The target was a DUF2218 domain-containing protein from Alphaproteobacteria. Its site spanned a set of strands, the loops adjoining them and parts of two helices, forming a largely nonpolar surface with charged residues around its rim.

Target sequence: MARSEARVAIESPARYLGQLCKHFAHRLPVTQEPGHGAIAFPMGLCLLEAEGGVLLLRAEAEDAAALEQVQEVVSRHLMRFSFRTPPEIAWVALGAA

Starting design, a helical minibinder of 70 residues: SEEELKEWVERKSRKVLELAKSNDPEERKKFYKEVLKELKKRFIKLGGGKVAKMSNKEFLKDYFIKKFLS

The predicted pose of the binder on its target:
């Protein structure tokens, strides 16, 4: 099991959380609550949290290759939605070190 | 078909956040593997024999991500 997170500094993080969740909710299982969301991709999971100018993204997958797929899909869509003021998105591996 | 997908998505959507917060990584893994199985089955009906012959890796990399999540 491979995991990573990105702490994205962005204005209106709850709005982008909502856009991401709604975009995928038509064809993938998605739960959305105030300030929280989760998307079940066929290759892994992405948990979303919005708090204080930060959109926190946590990705999980069976292996590193699948994790990269989750990261890339989520990053690409966030960059698309935020095109006027693109954030920096940096994924950091989570694990037992 | 379309009704079946909506119902399945709604049922599974009720669990995703709860599972993402759980301390059971095997339960989470089973969940998104079920998503893969169901989506591949549905895409076989749409894409025909080519999708049916793909491994799960090929389906994700060469078909689903390119055509569905682009």
């Amino acid at each position: 099991m491979a995991r990573s997170e990105a702490r994205v500094a962005i204005e209106s993080p709850a709005r982008y959380l909502g856009q991401l969740c709604k975009h995928f909710a038509h064809r993938l299982p998605v739960t959305q609550e105030p300030g929280h969301g989760a998307i079940a991709f066929p290759m892994g999971l992405c948990l979303l949290e919005a708090e204080g100018g930060v959109l926190l993204l946590r990705a999980e997958a069976e292996d590193a290759a699948a994790l990269e797929q989750v990261q890339e899909v989520v990053s690409r869509h966030l960059m698309r939605f935020s095109f006027r003021t693109p954030p920096e998105i940096a994924w950091v591996a989570l694990g037992a070190a | 078909s379309e009704e079946e997908l909506k119902e399945w998505v709604e049922r599974k959507s009720r669990k995703v956040l709860e599972l993402a917060k759980s301390n059971d990584p095997e339960e989470r893994k089973k969940f998104y593997k079920e998503v893969l199985k169901e989506l591949k089955k549905r895409f076989i009906k749409l894409g025909g024999g080519k999708v049916a012959k793909m491994s799960n890796k090929e389906f994700l990399k060469d078909y689903f991500i390119k055509k569905f999540l682009s």

All structures and binding effects described here were predicted by computation, and none was measured.

In the starting model, binder helix 1 ran along the target from Pro29 to Glu33 and across Ala38 to Ala40. Helix 2 covered target Pro42 to Leu45 and formed salt bridges with target Glu60 and Glu62, while helix 4 reached from target Pro42 and Met43 to Phe24 and Val73.

In round 1, when K57R was introduced into the starting design, predicted binding was essentially unchanged. Binder Lys57, in helix 4, had no lasting contact with the target, and arginine only grazed target Asp63 and Ala65. Exchanging one positive side chain for another at the margin probably altered little, and the starting design remained the running best.

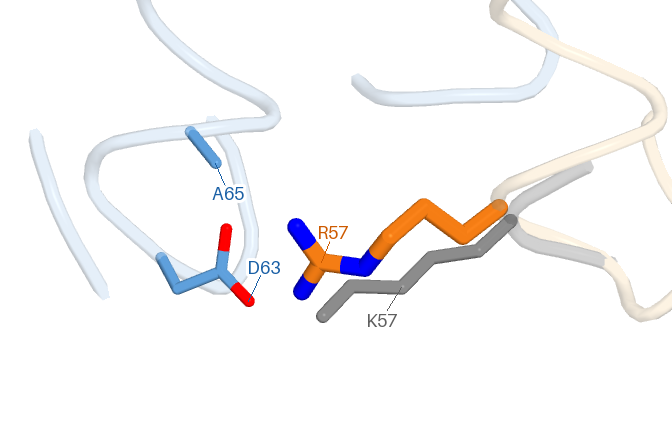
The K57R swap beside target Asp63 and Ala65, with the old side chain in gray, the new one in orange and target residues in blue. The close-ups each come from a single predicted structure, whose polar contacts are dashed; the discussion ignores those that don't recur across predictions.

In round 2, the binder took on R14K, V16E, F31L and L36F, and the result was a large predicted loss of binding. The variant could not be placed reliably on the target. Binder Arg14 had been peripheral, but Val16 and Phe31 had shared target Pro29 and Ala40, and binder Leu36 had rested on target Pro42. Burying a charge at position 16 was a plausible cause, although the four swaps could not be separated.

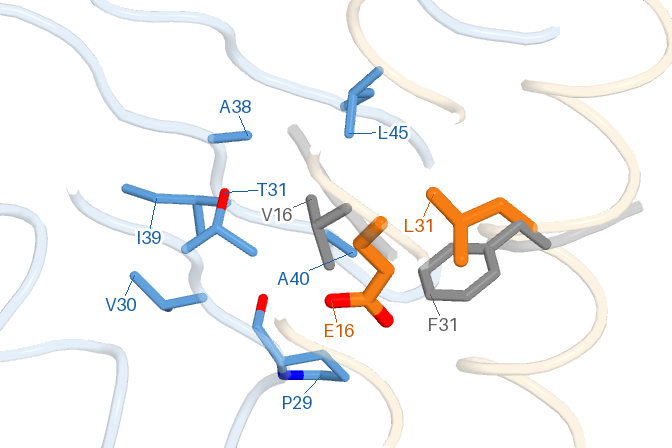
V16E and F31L with target Pro29 to Thr31, Ala38 to Ala40 and Leu45.

Round 3 assessed the Y32E variant, whose computed binding was far weaker than that of the running best. Binder Tyr32, in helix 2, had lain against target Met43, Gly44, Leu45 and Ala61 and hydrogen bonded to the backbone of Glu62. Glutamate yielded no dependable complex, probably because it removed nonpolar cover and brought negative charge near target Glu60 and Glu62.

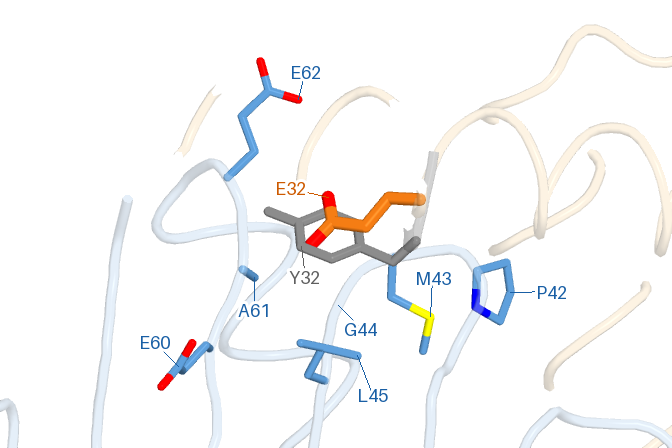
Y32E with target Pro42 to Leu45 and Glu60 to Glu62.

When V9I and S13A were made in round 4, binding was predicted to be better. In helix 1, binder Ile9 settled against target Arg27 and Leu28, which valine had only skimmed. Binder Ala13 gave up the serine's hydrogen bond to the backbone of target Val30 but stayed against Pro29 and Val30, and binder Lys21 gained contact with target Leu47. Closer nonpolar packing or alanine's preference for helices may have helped. Both swaps were carried forward.

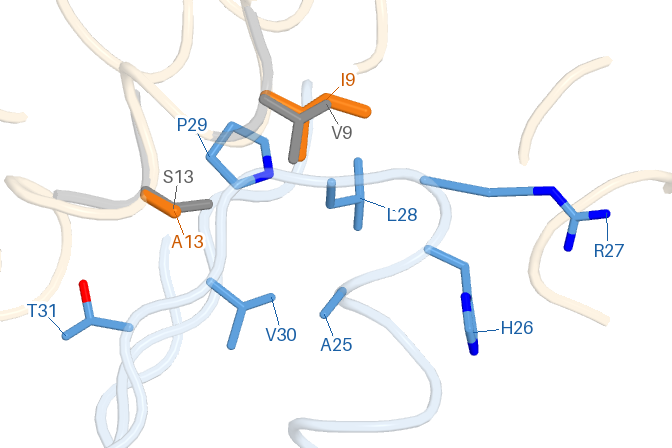
V9I and S13A with target Ala25 to Thr31.

Tested in round 5, the combination of L17Q, R28A, K33R and L69F came out far behind the running best in the prediction. No trustworthy arrangement emerged. Binder Leu17 had covered target Thr31 and Glu33, binder Arg28 and Lys33 had paired with target Glu60 and Glu62 respectively, and binder Leu69 had fitted among target Phe24, Phe41 and Val73. A lost salt bridge at position 28 or crowding at 69 could each have contributed.

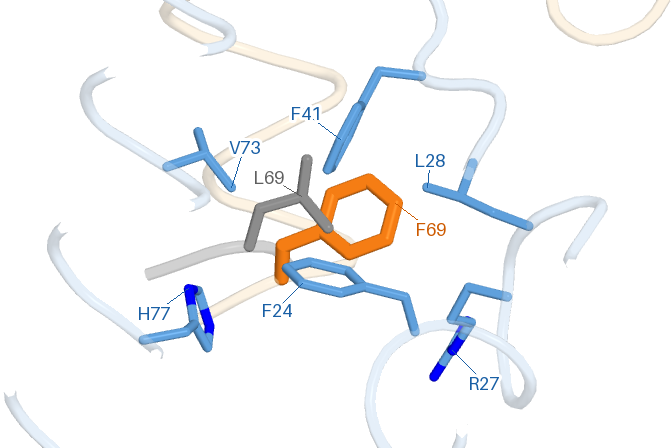
L69F with target Phe24, Arg27, Leu28, Phe41, Val73 and His77.

When K21Y, L36G, L39H and L69F were introduced in round 6, modelled binding was greatly weakened. The binder's position became uncertain. Its Leu36 and Leu39 had both pressed on target Pro42, and its Lys21 had touched target Leu47. Glycine and histidine would be expected to thin the nonpolar cover over the proline, and glycine also destabilizes helices. L69F again came with other swaps, so its own effect stayed unknown.

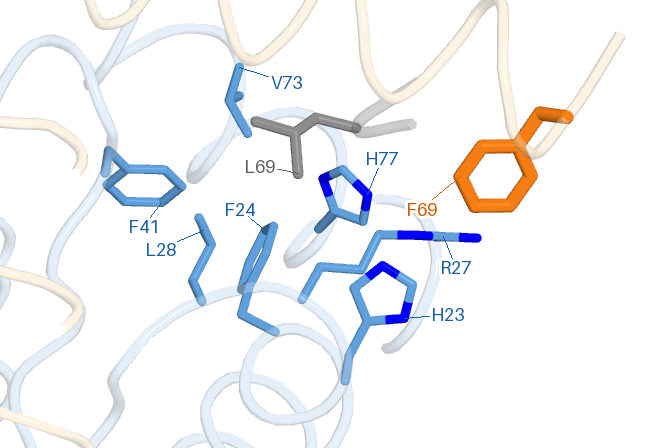
L69F, laid onto the earlier design's pose, with target residues including Phe24, Phe41 and Val73.

The binder took on E10L in round 7, with no appreciable change in predicted binding. Binder Glu10, in helix 1, had made no persistent contact, whereas leucine met target Leu28 and Pro29. The binder shifted, however: its Ile9 left target Arg27 and Leu28 for Pro42, and its Trp8 lost target Pro29. Gains and losses apparently cancelled, and the swap was not kept.

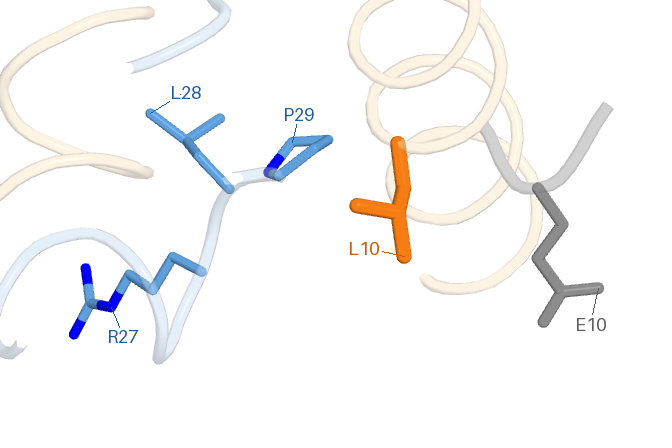
E10L with target Arg27, Leu28 and Pro29, the old binder laid onto the new pose.

Round 8 assessed Y32E in the design carrying Ile9 and Ala13, and its computed binding was far weaker than that of the running best. Once more, replacing the ring that covered target Met43 to Leu45 left no credible complex. The altered helix 1 evidently could not compensate for an acid on this patch.

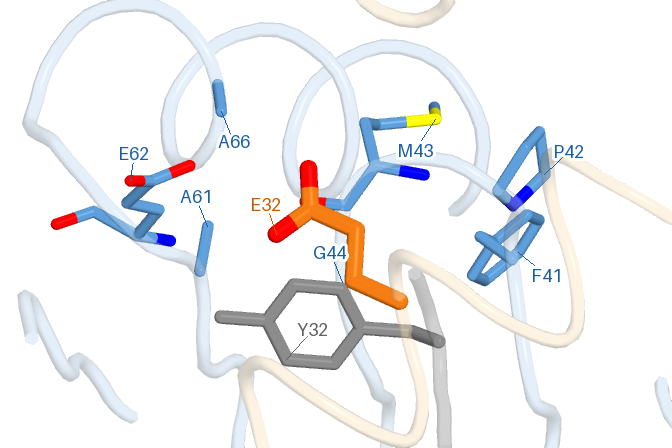
Y32E, laid onto the earlier design's pose, with target Phe41 to Gly44, Ala61, Glu62 and Ala66.

With L5A, I9N, V16L and Y32I made in round 9, binding was expected to be far better. Binder Leu16 kept the valine's contacts with target Ala38 to Ala40 and lay against Val30 and Thr31 instead of Pro29. Binder Ile32 still covered target Met43 to Leu45, suggesting that the tyrosine's ring and hydrogen bond were dispensable if the position stayed nonpolar. Binder Asn9 touched target Leu28, while position 5 remained out of contact.

Elsewhere, backbone hydrogen bonds to target Thr31 were lost, and binder Phe68 reached target Phe24 and His77. Fuller coverage of the strands by leucine may have helped, but no swap was isolated. All four entered the running best.

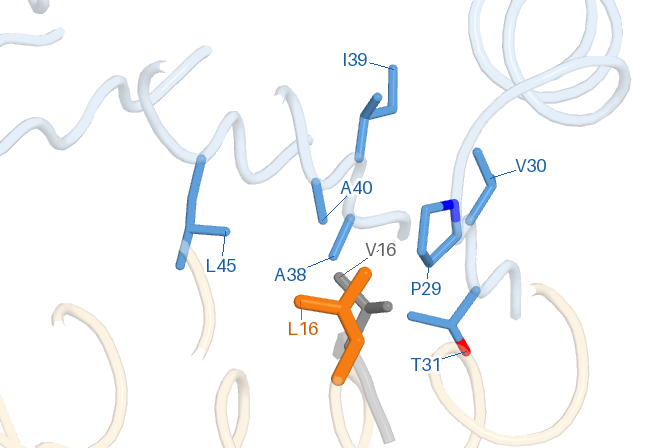
V16L with target Pro29 to Thr31, Ala38 to Ala40 and Leu45.

Tested in round 10, I32E was predicted to fall far behind the running best. Isoleucine had covered target Met43, Gly44 and Leu45, and the glutamate variant found no convincing fit. Since glutamate fared badly in place of either tyrosine or isoleucine, the likely problem was its charge on a nonpolar patch bordered by acids.

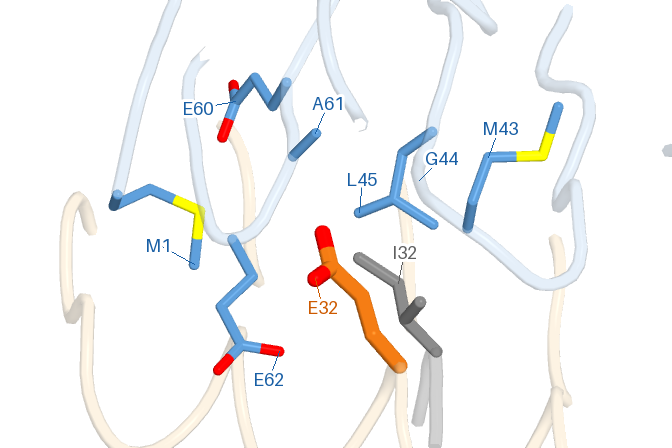
I32E with target Met1, Met43 to Leu45 and Glu60 to Glu62.

When L16T, P25A, F31H and I65V were introduced in round 11, predicted binding was weakened. Binder Thr16 retained only target Ala38 and Ala40, binder His31 scarcely reached target Ala40, and binder Val65 lost target Met43 and Val73. Position 25 stayed marginal. Although helix 1 made some new contacts around target Pro29, smaller or more polar side chains seemed to loosen the packing in all three contacting helices.

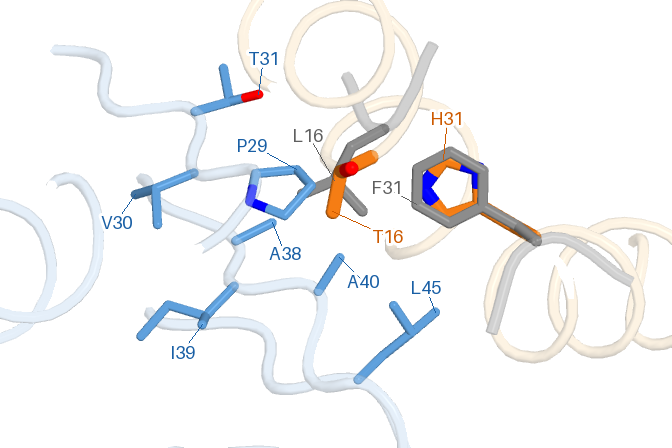
L16T and F31H with target Pro29 to Thr31, Ala38 to Ala40 and Leu45.

In round 12, the binder took on N9Y, R42A, L60Y and F64L, and the computed result was a large loss of binding. No reliable model of the complex was obtained. Binder Asn9 had sat against target Leu28, binder Leu60 and Phe64 against target Pro42, and binder Arg42 loosely beside target Arg27. The bulky tyrosines may have been hard to accommodate, but the cause could not be assigned.

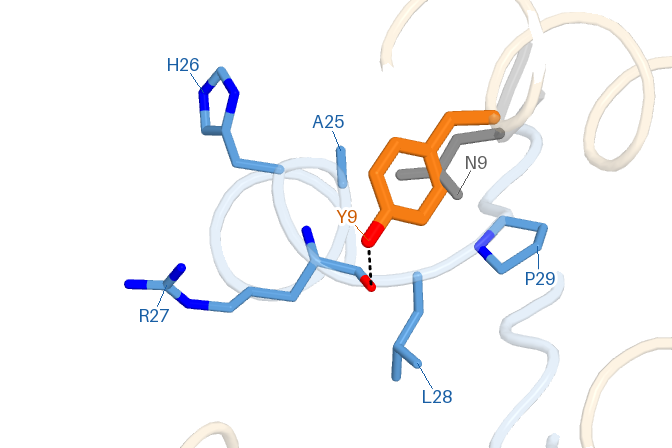
N9Y with target Ala25 to Pro29.

Round 13 assessed the F64I variant, whose predicted binding was stronger than that of the running best. In helix 4, isoleucine met target Pro42 just as phenylalanine had, and the differences lay elsewhere. Binder Leu69 regained target Phe24 and Phe41, and binder Asn9 formed a hydrogen bond to the backbone of target Arg27. Meanwhile, binder Phe68 lost target Phe24 and His77, and binder Leu39 lost target Leu28. The smaller side chain may have let the binder seat more favorably, and it was carried forward.

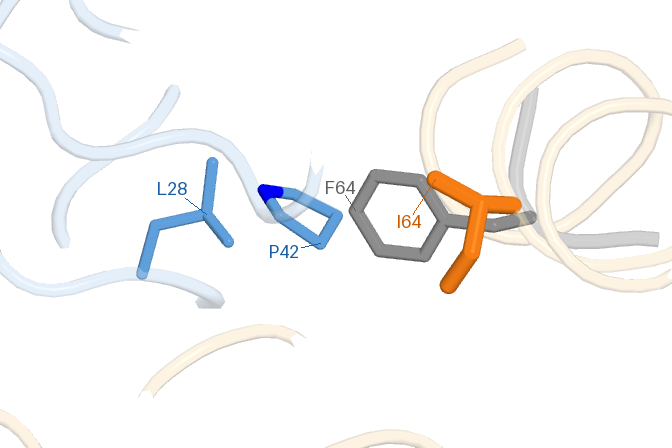
F64I with target Leu28 and Pro42.

With K12I and F68W made in round 14, binding was expected to be far poorer. Binder Ile12 kept the lysine's contact with target Pro29, and binder Trp68 engaged target Leu28 as well as Arg27, while binder Ser70 lost a backbone hydrogen bond to target His77. These modest changes did not explain so large a decline.

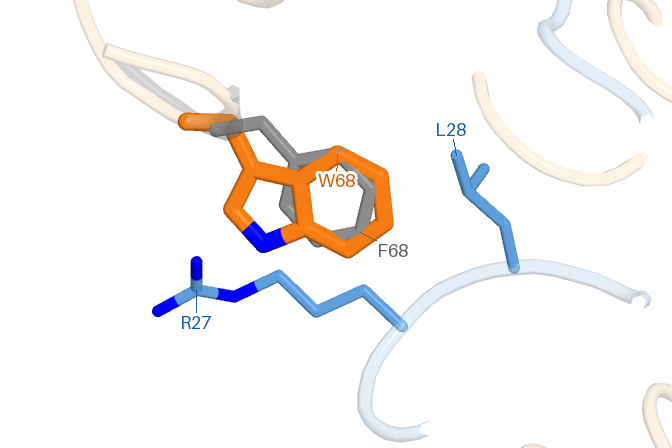
F68W with target Arg27 and Leu28.

Tested alone in round 15, N9V came out far behind the running best in computed binding. The variant had no well-defined placement. Binder Asn9 had touched target Leu28 and Pro29 and hydrogen bonded to the backbone of Arg27, which a valine side chain cannot do. Valine and isoleucine had both been accommodated here in earlier designs, so any reliance on asparagine probably arose with the other swaps adopted since.

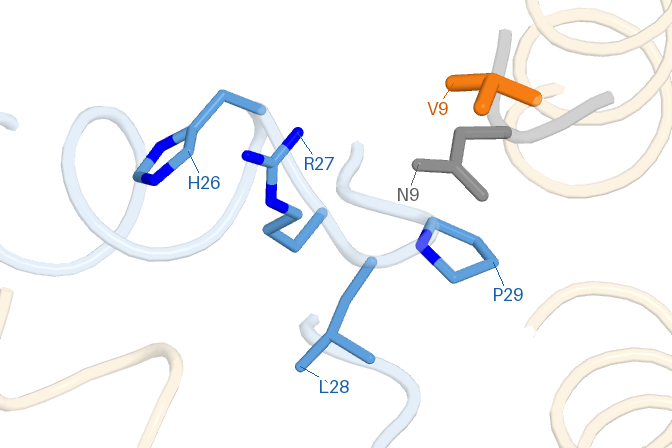
N9V with target His26 to Pro29.

When P25A was introduced in round 16, modelled binding was left essentially unchanged. Near the start of binder helix 2, proline and alanine alike only brushed target Met1. The swap was not kept, but it suggested that the decline in round 11 had come from the other swaps.

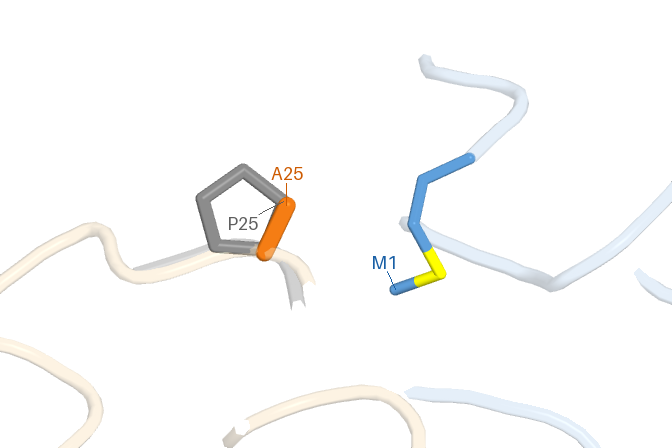
P25A with target Met1.

The binder took on N9S and F68L in round 17, and the result was a large predicted loss of binding. Binder Ser9 only skimmed target Ala25 to Pro29 and lacked the asparagine's hydrogen bond, whereas binder Leu68 stayed against target Arg27. New contacts elsewhere, including a hydrogen bond from binder Arg42 to the backbone of target Arg27, did not compensate. Serine may have been too short, consistent with round 15, although F68L could also have contributed.

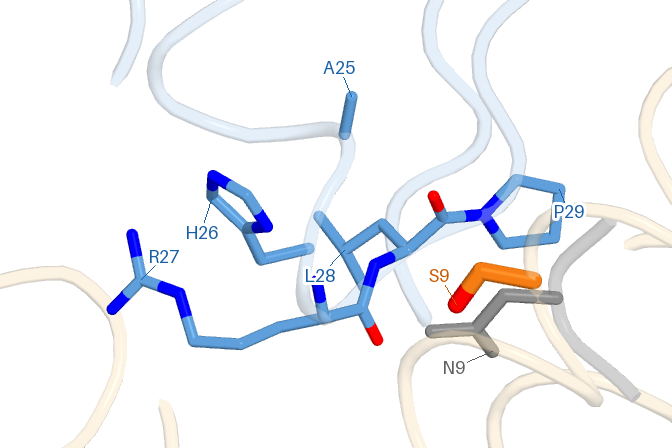
N9S with target Ala25 to Pro29.

With K21R made in round 18, binding was predicted to be comparable to that of the running best. At the end of binder helix 1, either side chain formed a salt bridge with target Glu33. The charge presumably mattered more than the group carrying it, and lysine was retained.

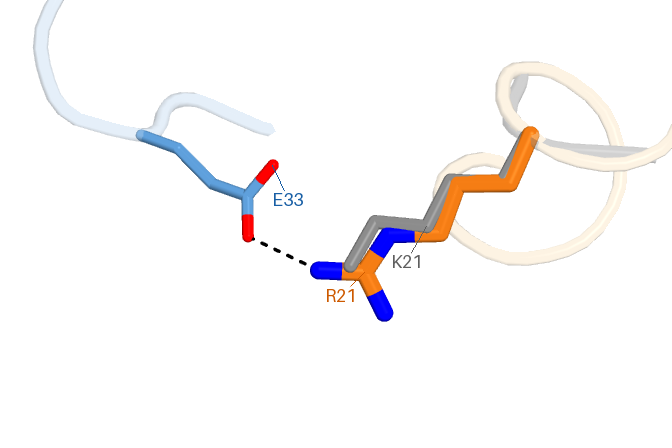
K21R with target Glu33.

The best design overall was that of round 13, which differed from the start by L5A, V9N, S13A, V16L, Y32I and F64I. It was predicted to bind far better than the starting design, with a confidently modelled interface.

Final sequence: SEEEAKEWNERKARKLLELAKSNDPEERKKFIKEVLKELKKRFIKLGGGKVAKMSNKEFLKDYIIKKFLS

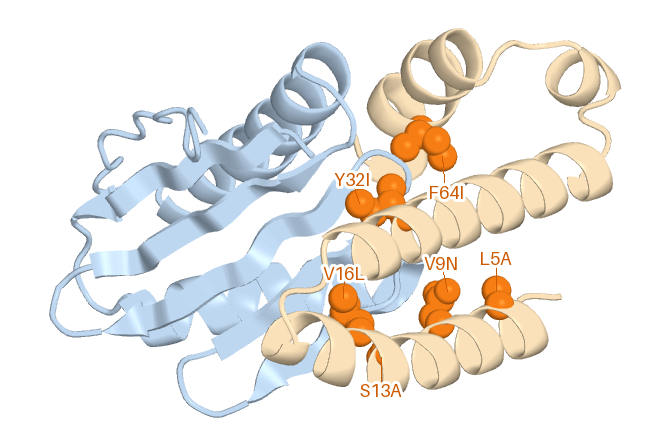
The final complex, with the target in pale blue, the binder in pale orange and side chains that differ from the start as orange spheres.

Taken together, the predictions favored a binder with a closely fitted, largely aliphatic center. Binder Leu16 spanned the target strands at Val30, Thr31 and Ala38 to Ala40, and a nonpolar residue at position 32 covered target Met43 to Leu45. Binder Val35, Leu36, Leu39, Leu60 and Ile64 surrounded target Pro42, with isoleucine preferred to phenylalanine at 64, while binder Ile65 and Leu69 extended the packing to the target helices. At the edge, the final design favored asparagine at position 9, bonded to the backbone of target Arg27, and retained positive residues at 21, 28 and 29 opposite target Glu33, Glu60 and Glu62. The swaps tried alone at 10, 21, 25 and 57 made little difference.

The predictions most clearly disfavored glutamate at position 32 and, in the final background, valine at 9. Less certainly, because the swaps came in groups, they argued against small or polar residues in the nonpolar center and against larger aromatic side chains at 9, 36, 60, 68 and 69.